A tryptophan on a helix, with acidic residues close by, is the landmark of this site on a DUF6559 family protein from an uncultured Psychrobacter species. The binder is an antibody Fv, numbered sequentially along each chain. All structures and binding effects here come from computer prediction, with nothing measured.

Target: MKLFASYANFKKDCAIHAYMVRLPTMLSANYDRSERYTPEQVIKSIEISTLPQDYKSYAVAMFCDRDAFERYYQTADAPWVYDEIRAKIARLHFRGYISFSVADVYSVSDACNSSSSSGCSSDSGSSDGGGGD

Starting Fv: VH: DVQLQESGPSLVKPSQTLSLTCSVTGDSIARNSWSWIRKFPGNRLEYMGYVTPLGVTLYNPSLKSRISITRDTSKNQYYLDLNSVTTEDTATYYCANGSLSYWGQGTLVTVSA VL: DIVLTQSPATLSVTPGNSVSLSCRASQSVSYSLHWYQQKSHESPRLLIKAADIRESGIPSRFSGSGSGTDFTLSINSVETEDFGMYFCQQSLGWPYTFGGGTKLEIK

Backbone model:
Amino acid sequence: MKLFASYANFKKDCAIHAYMVRLPTMLSANYDRSERYTPEQVIKSIEISTLPQDYKSYAVAMFCDRDAFERYYQTADAPWVYDEIRAKIARLHFRGYISFSVADVYSVSDACNSSSSSGCSSDSGSSDGGGGD
Amino acid sequence: DVQLQESGPSLVKPSQTLSLTCSVTGDSIARNSWSWIRKFPGNRLEYMGYVTPLGVTLYNPSLKSRISITRDTSKNQYYLDLNSVTTEDTATYYCANGSLSYWGQGTLVTVSA
Amino acid sequence: DIVLTQSPATLSVTPGNSVSLSCRASQSVSYSLHWYQQKSHESPRLLIKAADIRESGIPSRFSGSGSGTDFTLSINSVETEDFGMYFCQQSLGWPYTFGGGTKLEIK
């Protein structure tokens, strides 16, 4: 039970890291650098890429505000969904600071990309992806 | 119709733990989010934290690690524990759902020696 | 934290007149701004959610407007039961925060 839960969390943590590192470059290239994006922009960027396809809602919560997320996923009656997702991202990458911004995500992405290595790390779990591309 | 009722002590000594219970009727606490709010003397309101249907807790950073919110779904109750209280924790405490559309009546908790 | 500044702190009005209460956020909260009324010895009561959506059972003389950083609660033709405290609250960013309140009192 704990072994399977740990493996599932590992896959999710890896997806979150990949979105944080790789998605800002794609978003800025396609839609210019911005302090927020639409869910459609985030989803389309993931769908045309090699990024993980199973955790797109985490990317939407990362780059979009609550209002946009709730309209896209129709979660107005379940407002905790956005907070649960952002709490996970914040615990992994922002020391629990749920109020992180898209600018904060860009800072992480820029640091990882300027080092030109897959060894860029945060306080989260493993993120040593297999591929460089 | 959802109804919430706070219960617990009205007087707590400094350094002790403030413990409150919210009893919920008209909805299952497993299906919604549930919060604690407090109102200080002088009309300042603070959103203390809430618990989600999955049991995830979000706490106001101003309370640091002193706050704990827990649930007992079999009793349809959720709880506030606030550790190491001081006189500055004197306030009226409210339970509410996460979106604050339903509120309990509030309970005044005084922290004094 | 997102700071909500309400003005004025106290608003004196003769019943029948209309008033506007201001809430200003330290950064954009989009439309995630809510208004509450609290009368003496009562719990807060949700009036307006999401900037301009009146909660069920709230009289039509209450209306909300604004987005981003500047929000207004309007009360058209104030009635004697409307006197009390009014608070704004944001739910865009954690932690959620309240304004300091506006006291509406009889002139």
């Amino acid at each position: 039970m704990k072994l399977f839960a740990s493996y599932a969390n590992f896959k999710k943590d890896c997806a979150i890291h990949a979105y944080m590192v790789r998605l800002p470059t794609m978003l800025s290239a396609n839609y210019d650098r911005s302090e927020r994006y639409t869910p459609e922009q985030v989803i389309k960027s993931i769908e045309i890429s090699t990024l993980p396809q199973d955790y797109k809602s985490y990317a939407v919560a990362m780059f979009c505000d609550r209002d946009a997320f709730e309209r896209y996923y129709q979660t107005a009656d379940a407002p905790w969904v956005y907070d649960e997702i952002r709490a996970k991202i914040a615990r992994l990458h922002f020391r629990g600071y749920i109020s992180f911004s898209v600018a904060d995500v860009y800072s992480v992405s820029d640091a990882c990309n300027s080092s030109s290595s897959s060894g860029c790390s945060s306080d989260s779990g493993s993120s040593d992806g297999g591929g460089g591309d | 119709d959802v109804q919430l009722q706070e219960s617990g002590p009205s007087l707590v000594k400094p350094s002790q733990t403030l413990s409150l219970t919210c009893s919920v009727t008209g909805d299952s606490i497993a299906r919604n989010s549930w919060s604690w709010i407090r109102k200080f003397p002088g009309n300042r309101l603070e959103y203390m934290g809430y618990v989600t249907p999955l049991g995830v807790t979000l706490y106001n950073p101003s309370l640091k690690s002193r706050i704990s919110i827990t649930r007992d779904t079999s009793k349809n109750q959720y709880y506030l524990d606030l550790n190491s209280v001081t006189t500055e924790d004197t306030a009226t405490y409210y339970c509410a759902n996460g979106s604050l559309s339903y509120w309990g009546q509030g309970t005044l908790v005084t922290v004094s020696a | 934290d997102i700071v909500l500044t309400q003005s004025p702190a106290t608003l004196s009005v003769t019943p029948g007149n209309s008033v506007s209460l201001s809430c200003r956020a330290s950064q954009s909260v989009s439309y995630s701004l809510h208004w509450y009324q609290q009368k003496s010895h009562e719990s807060p009561r949700l009036l307006i959610k999401a900037a301009d959506i009146r909660e069920s059972g709230i009289p039509s003389r209450f209306s909300g407007s604004g987005s981003g950083t500047d929000f207004t609660l309007s009360i058209n033709s104030v009635e004697t039961e409307d006197f009390g405290m009014y608070f704004c609250q944001q739910s865009l960013g954690w932690p959620y925060t309240f304004g300091g309140g506006t006291k509406l009192e009889i002139k």

At the outset, the heavy chain surrounds that tryptophan, target W80, and reaches target D83 and E84. The light chain covers target D65, R66 and D67, and both chains touch target I98. Each design is built on and compared with the reference, meaning the best design so far. Binder residues carry a chain label throughout.

With heavy-chain R31Y, S33G and L54N, the binder is predicted to engage the target more tightly than the starting Fv does. In CDR-H2, leucine only rests against target E84, whereas asparagine adds a hydrogen bond, a sensible match for a carboxylate. In CDR-H1, glycine largely gives up serine's contact with target W80, and the tyrosine is as peripheral as the arginine it replaces. Heavy-chain Y50 now also meets W80. The credit can't be divided, and all three mutations enter the reference.

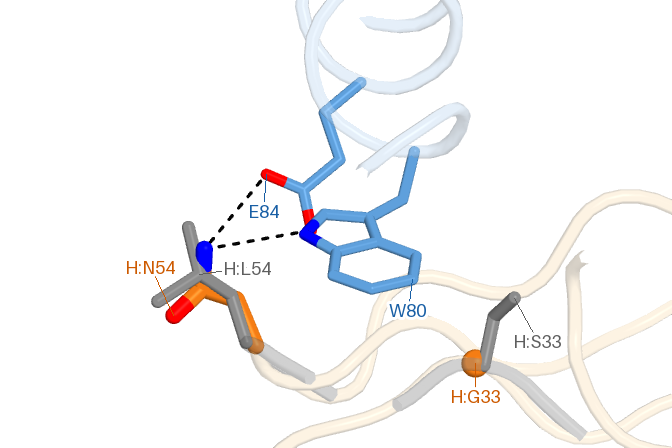
Heavy-chain L54N and S33G beside target W80 and E84, with old side chains gray, new ones orange and target residues blue. Throughout, dashed lines are the polar contacts of just the one model drawn; the text goes by what most predictions agree on, which may be fewer bonds.

Combine heavy-chain T52R with light-chain W94M, and predicted affinity sinks far below the reference. The threonine sits against target W80 and hydrogen-bonds to E84, while the CDR-L3 tryptophan's backbone bonds to target S99. The variant has no reliable modelled placement. Arginine may complement E84 in charge yet be too long here, though the methionine could also be responsible.

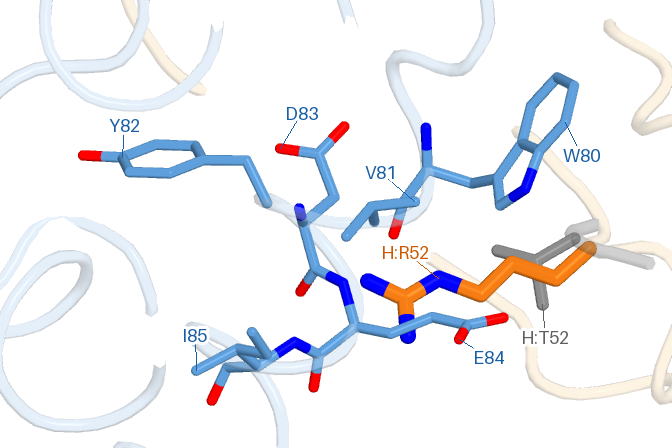
Heavy-chain T52R overlaid on the earlier pose, with target W80 through I85.

The way I read the prediction, light-chain Y31R with S91A is a gain for binding. In CDR-L1, tyrosine's backbone bond to target D67 gives way to arginine lying against target R71, an awkward pairing of like charges. The CDR-L3 alanine keeps serine's backbone bond to target R66, which needs no hydroxyl. Light-chain S30 switches its hydrogen bond from target D67 to D65, and heavy-chain N54 adds a backbone bond to E84. These shifts may outweigh the repulsion. Both mutations carry forward.

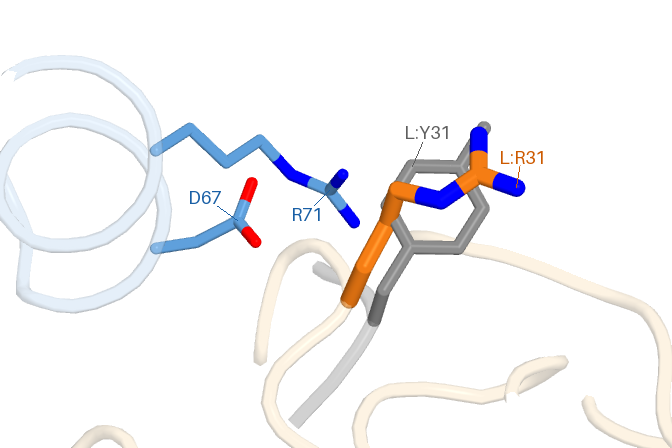
Light-chain Y31R with target D67 and R71.

The binder bearing heavy-chain P53Y and N54R plus light-chain K49Y is expected to hold the target far less tightly than the reference. These replace a proline against target W80, the asparagine bonded to E84, and a framework lysine salt-bridged to target D77. No dependable binding arrangement emerges, and either added bulk or the lost charge pair could contribute.

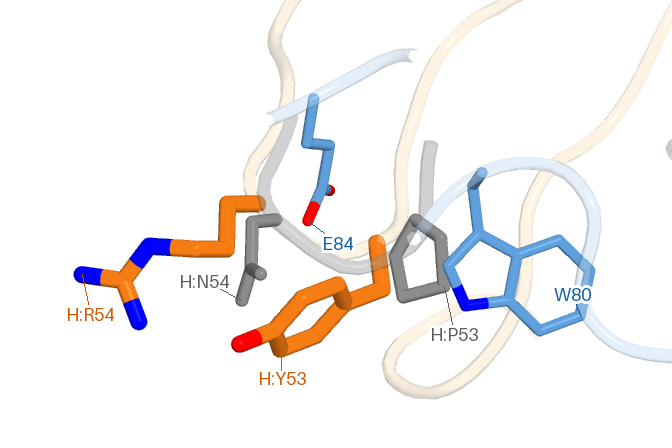
Heavy-chain N54R and P53Y superimposed on the earlier pose, near target W80 and E84.

For heavy-chain N32S and L58M with light-chain S32N, computed affinity falls well below the reference. Locally, things look fine: the new serine still meets target W80, methionine still covers D83 and I98, and the light-chain asparagine hydrogen-bonds to D67, which its predecessor only grazes. But the binder shifts, losing the light-chain S30 bond to D65 and the close contacts of light-chain R31 with R71 and light-chain Y96 with R66. I suspect that displacement costs more than the new bonding returns.

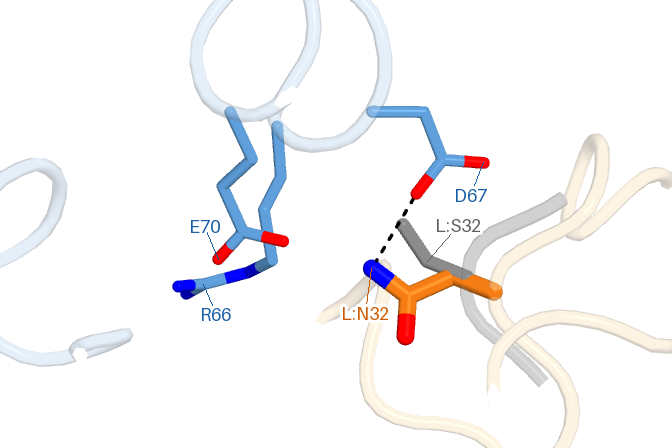
Light-chain S32N among target R66, D67 and E70.

Heavy-chain G33S, by itself, is a large predicted loss for binding. Glycine only brushes target W80, and restoring serine leaves the complex without a trustworthy model. Since the starting Fv accommodates serine here, the preference seems to depend on the other mutations. Perhaps the loop now needs glycine's small size or backbone freedom.

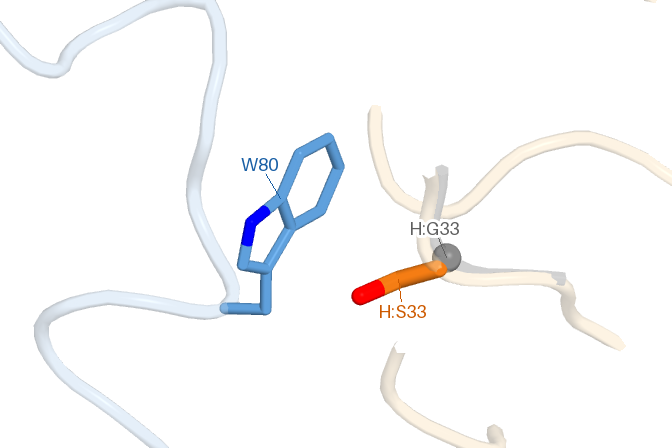
Heavy-chain G33S placed on the earlier pose, next to target W80.

With heavy-chain T52N and light-chain A50S, the modelled grip is much weaker than the reference's. Asparagine can hydrogen-bond, but may not reproduce threonine's fit between target W80 and E84. The CDR-L2 alanine scarcely reaches target R71. With no credible placement for the variant, neither mutation can be singled out.

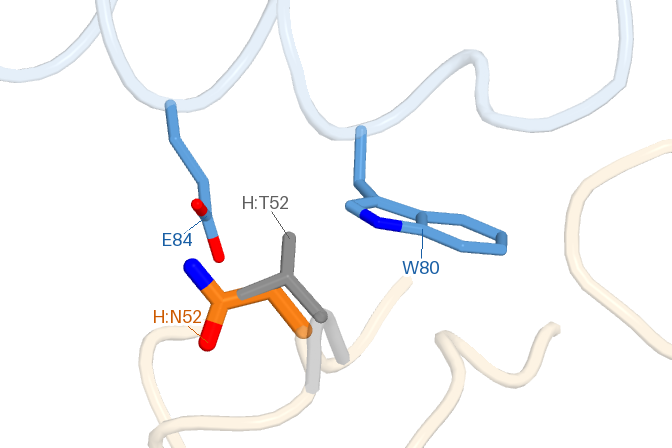
Heavy-chain T52N overlaid on the earlier pose, with target W80 and E84.

The affinity of the heavy-chain Y50S and L58H variant is predicted to drop far beneath the reference. Tyrosine lies against target W80 and hydrogen-bonds to D83, while leucine spans D83 and I98. Serine has much less reach, and histidine is a more polar neighbor for isoleucine. That may be why no convincing complex forms in the model.

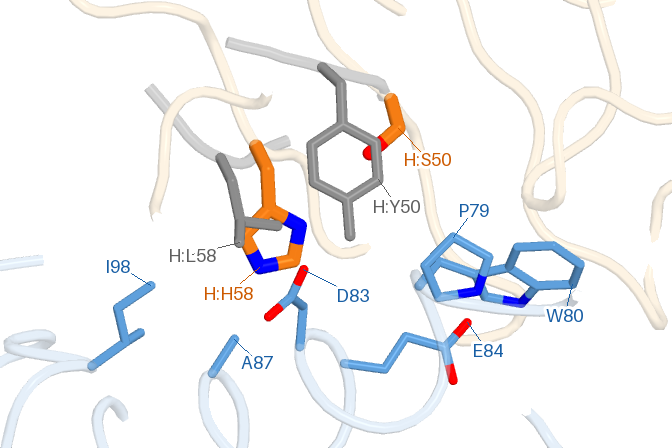
Heavy-chain L58H and Y50S with target P79, W80, D83, E84, A87 and I98.

As computed, heavy-chain T52S with light-chain R31Y is a major setback for binding. Serine retains threonine's contacts with target W80 and E84, hydrogen bond included. Tyrosine removes the like-charge pairing but hardly reaches target D67 or R71. Light-chain S30 swings back from D65 to D67, and heavy-chain N54 loses its backbone bond to E84. These modest changes don't fully explain so large a drop.

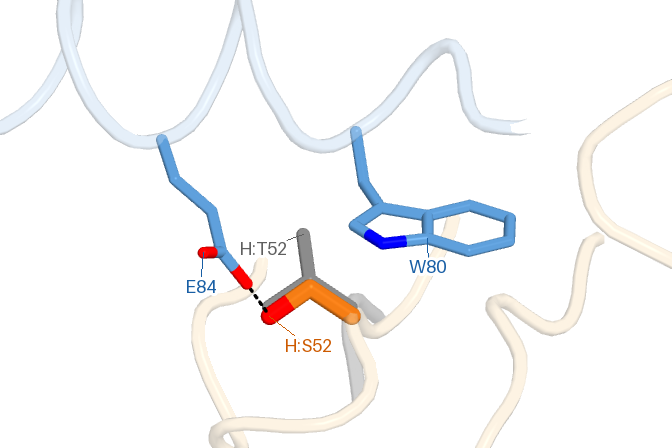
Heavy-chain T52S beside target W80 and E84.

The binder bearing heavy-chain Y50G is predicted to bind less tightly than the reference. Glycine keeps none of tyrosine's hold on target W80 and D83, and heavy-chain L58 loses I98. The light-chain S30 switch and the loss of the heavy-chain N54 backbone bond recur. This lone mutation suggests that a ring tipped with a hydroxyl is useful where tryptophan and aspartate lie together.

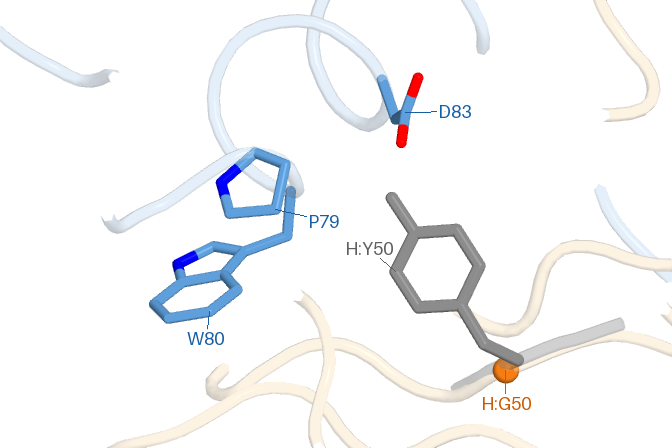
Heavy-chain Y50G with target P79, W80 and D83.

Heavy-chain N32L sends expected affinity far below the reference. Asparagine rests against target W80, so leucine looks reasonable on paper, yet the variant finds no reliable position. The amide may help shape CDR-H1, though the contacts can't establish that.

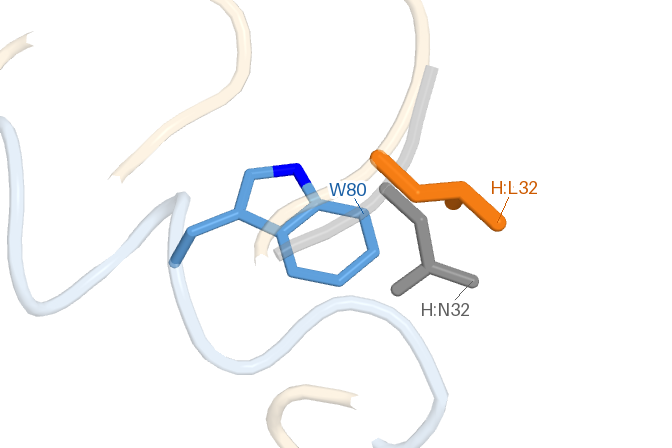
Heavy-chain N32L superimposed on the earlier pose, beside target W80.

I read heavy-chain L58F with light-chain Y96F as a predicted non-event for binding. The heavy-chain phenylalanine keeps target D83 and I98 and adds A87. The light-chain one stays against target R66 but, lacking a hydroxyl, drops the hydrogen bonds to R66 and D83. Backbone bonds from heavy-chain N54 to E84 and light-chain W94 to S99 also disappear. Extra nonpolar contact may offset those losses, and the reference stays unchanged.

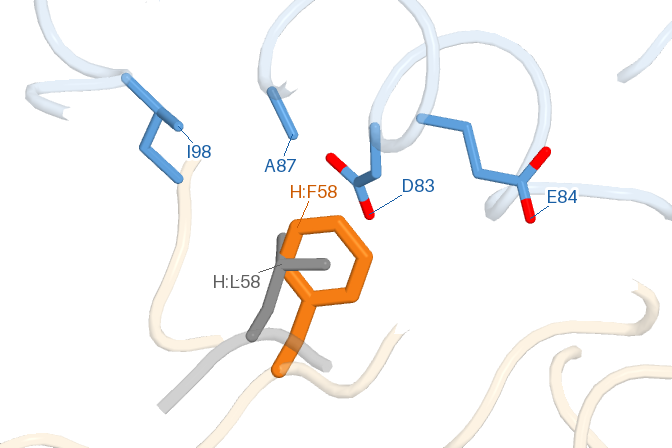
Heavy-chain L58F among target D83, E84, A87 and I98.

With light-chain L92S, the binder is modelled to engage the target more tightly than the reference. The CDR-L3 leucine lies against target D65, whereas serine makes no consistent target contact. Light-chain S30 also sits less snugly against D67, and heavy-chain N54 gives up its backbone bond to E84. Lost contacts don't explain a gain, but removing a greasy group may leave the aspartate better solvated. This becomes the reference.

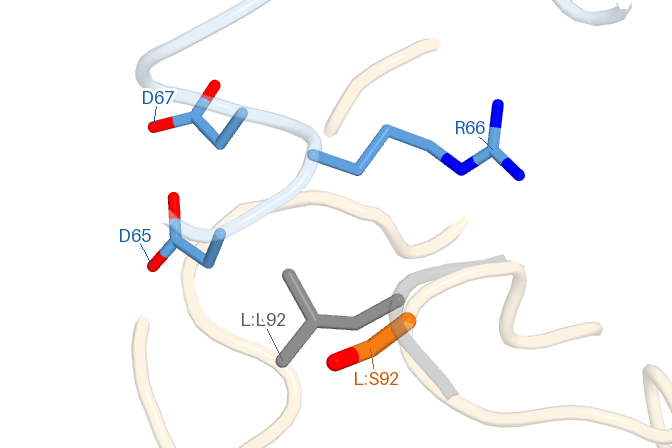
Light-chain L92S near target D65, R66 and D67.

The heavy-chain P53Y variant's predicted affinity lands far below the reference. Proline lies against target W80, and with tyrosine there is no dependable pose. Its compact ring probably both fits the tryptophan and constrains CDR-H2. This mutation alone could account for the earlier triple mutant's decline.

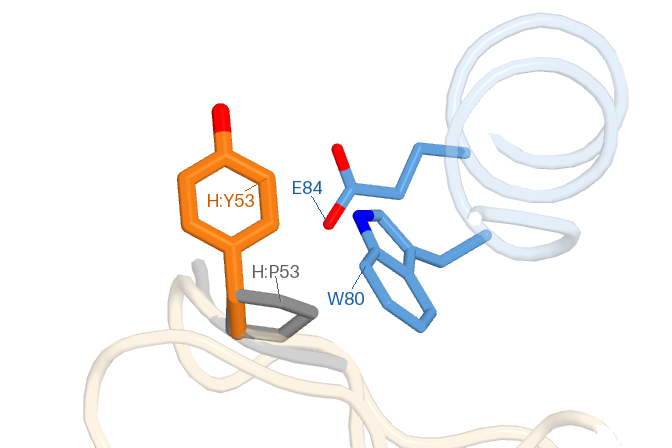
Heavy-chain P53Y placed on the earlier pose, with target W80 and E84.

Going by the prediction, heavy-chain T52H with light-chain Y96H is a severe loss for binding. Histidine replaces both the threonine at target W80 and E84 and the tyrosine linking target R66 and D83. The modelled placement becomes unreliable. One site may be crowded and the other left short, but the effects can't be separated.

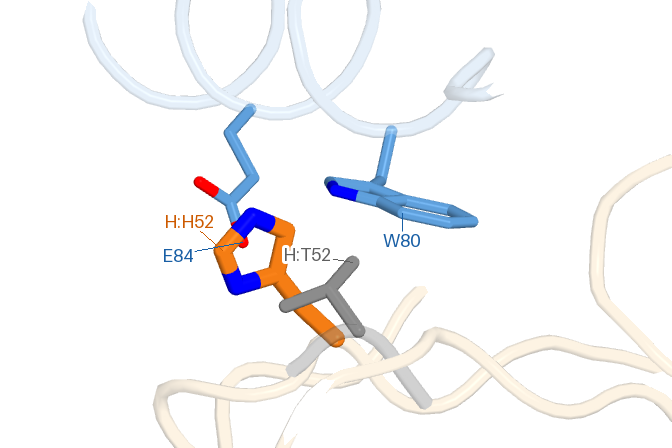
Heavy-chain T52H overlaid on the earlier pose, near target W80 and E84.

The best design overall carries heavy-chain R31Y, S33G and L54N with light-chain Y31R, S91A and L92S. It is predicted to bind far better than the start, with a confidently modelled interface. In that model, light-chain R31 forms a salt bridge with target D67 while remaining near R71, and light-chain S30 hydrogen-bonds to both D65 and D67.

Final Fv: VH: DVQLQESGPSLVKPSQTLSLTCSVTGDSIAYNGWSWIRKFPGNRLEYMGYVTPNGVTLYNPSLKSRISITRDTSKNQYYLDLNSVTTEDTATYYCANGSLSYWGQGTLVTVSA VL: DIVLTQSPATLSVTPGNSVSLSCRASQSVSRSLHWYQQKSHESPRLLIKAADIRESGIPSRFSGSGSGTDFTLSINSVETEDFGMYFCQQASGWPYTFGGGTKLEIK

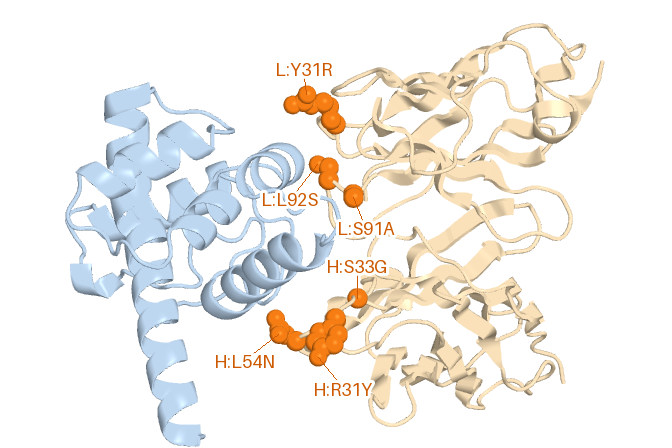
The whole final complex, with the target pale blue, the binder pale orange and side chains that differ from the start as orange spheres.

So what does this target want? Around W80, the predictions favor compact heavy-chain residues: N32, G33, T52 and P53. Its acidic neighbors suit hydrogen-bond donors, with heavy-chain Y50 at D83 and heavy-chain T52 and N54 at E84. Target I98 takes nonpolar cover from heavy-chain L58 and light-chain W94.

On the light chain, the favored arrangement has small polar residues at 30 and 92, positive charges at 31 and 49 facing target D67 and D77, and an aromatic ring at 96 against target R66. The predictions argue against serine at heavy-chain 33 in this background, leucine at heavy-chain 32, tyrosine at heavy-chain 53, and stripping away heavy-chain Y50. Be wary of replacing heavy-chain T52 as well: every design that does so fares far worse in the models, although always alongside another mutation.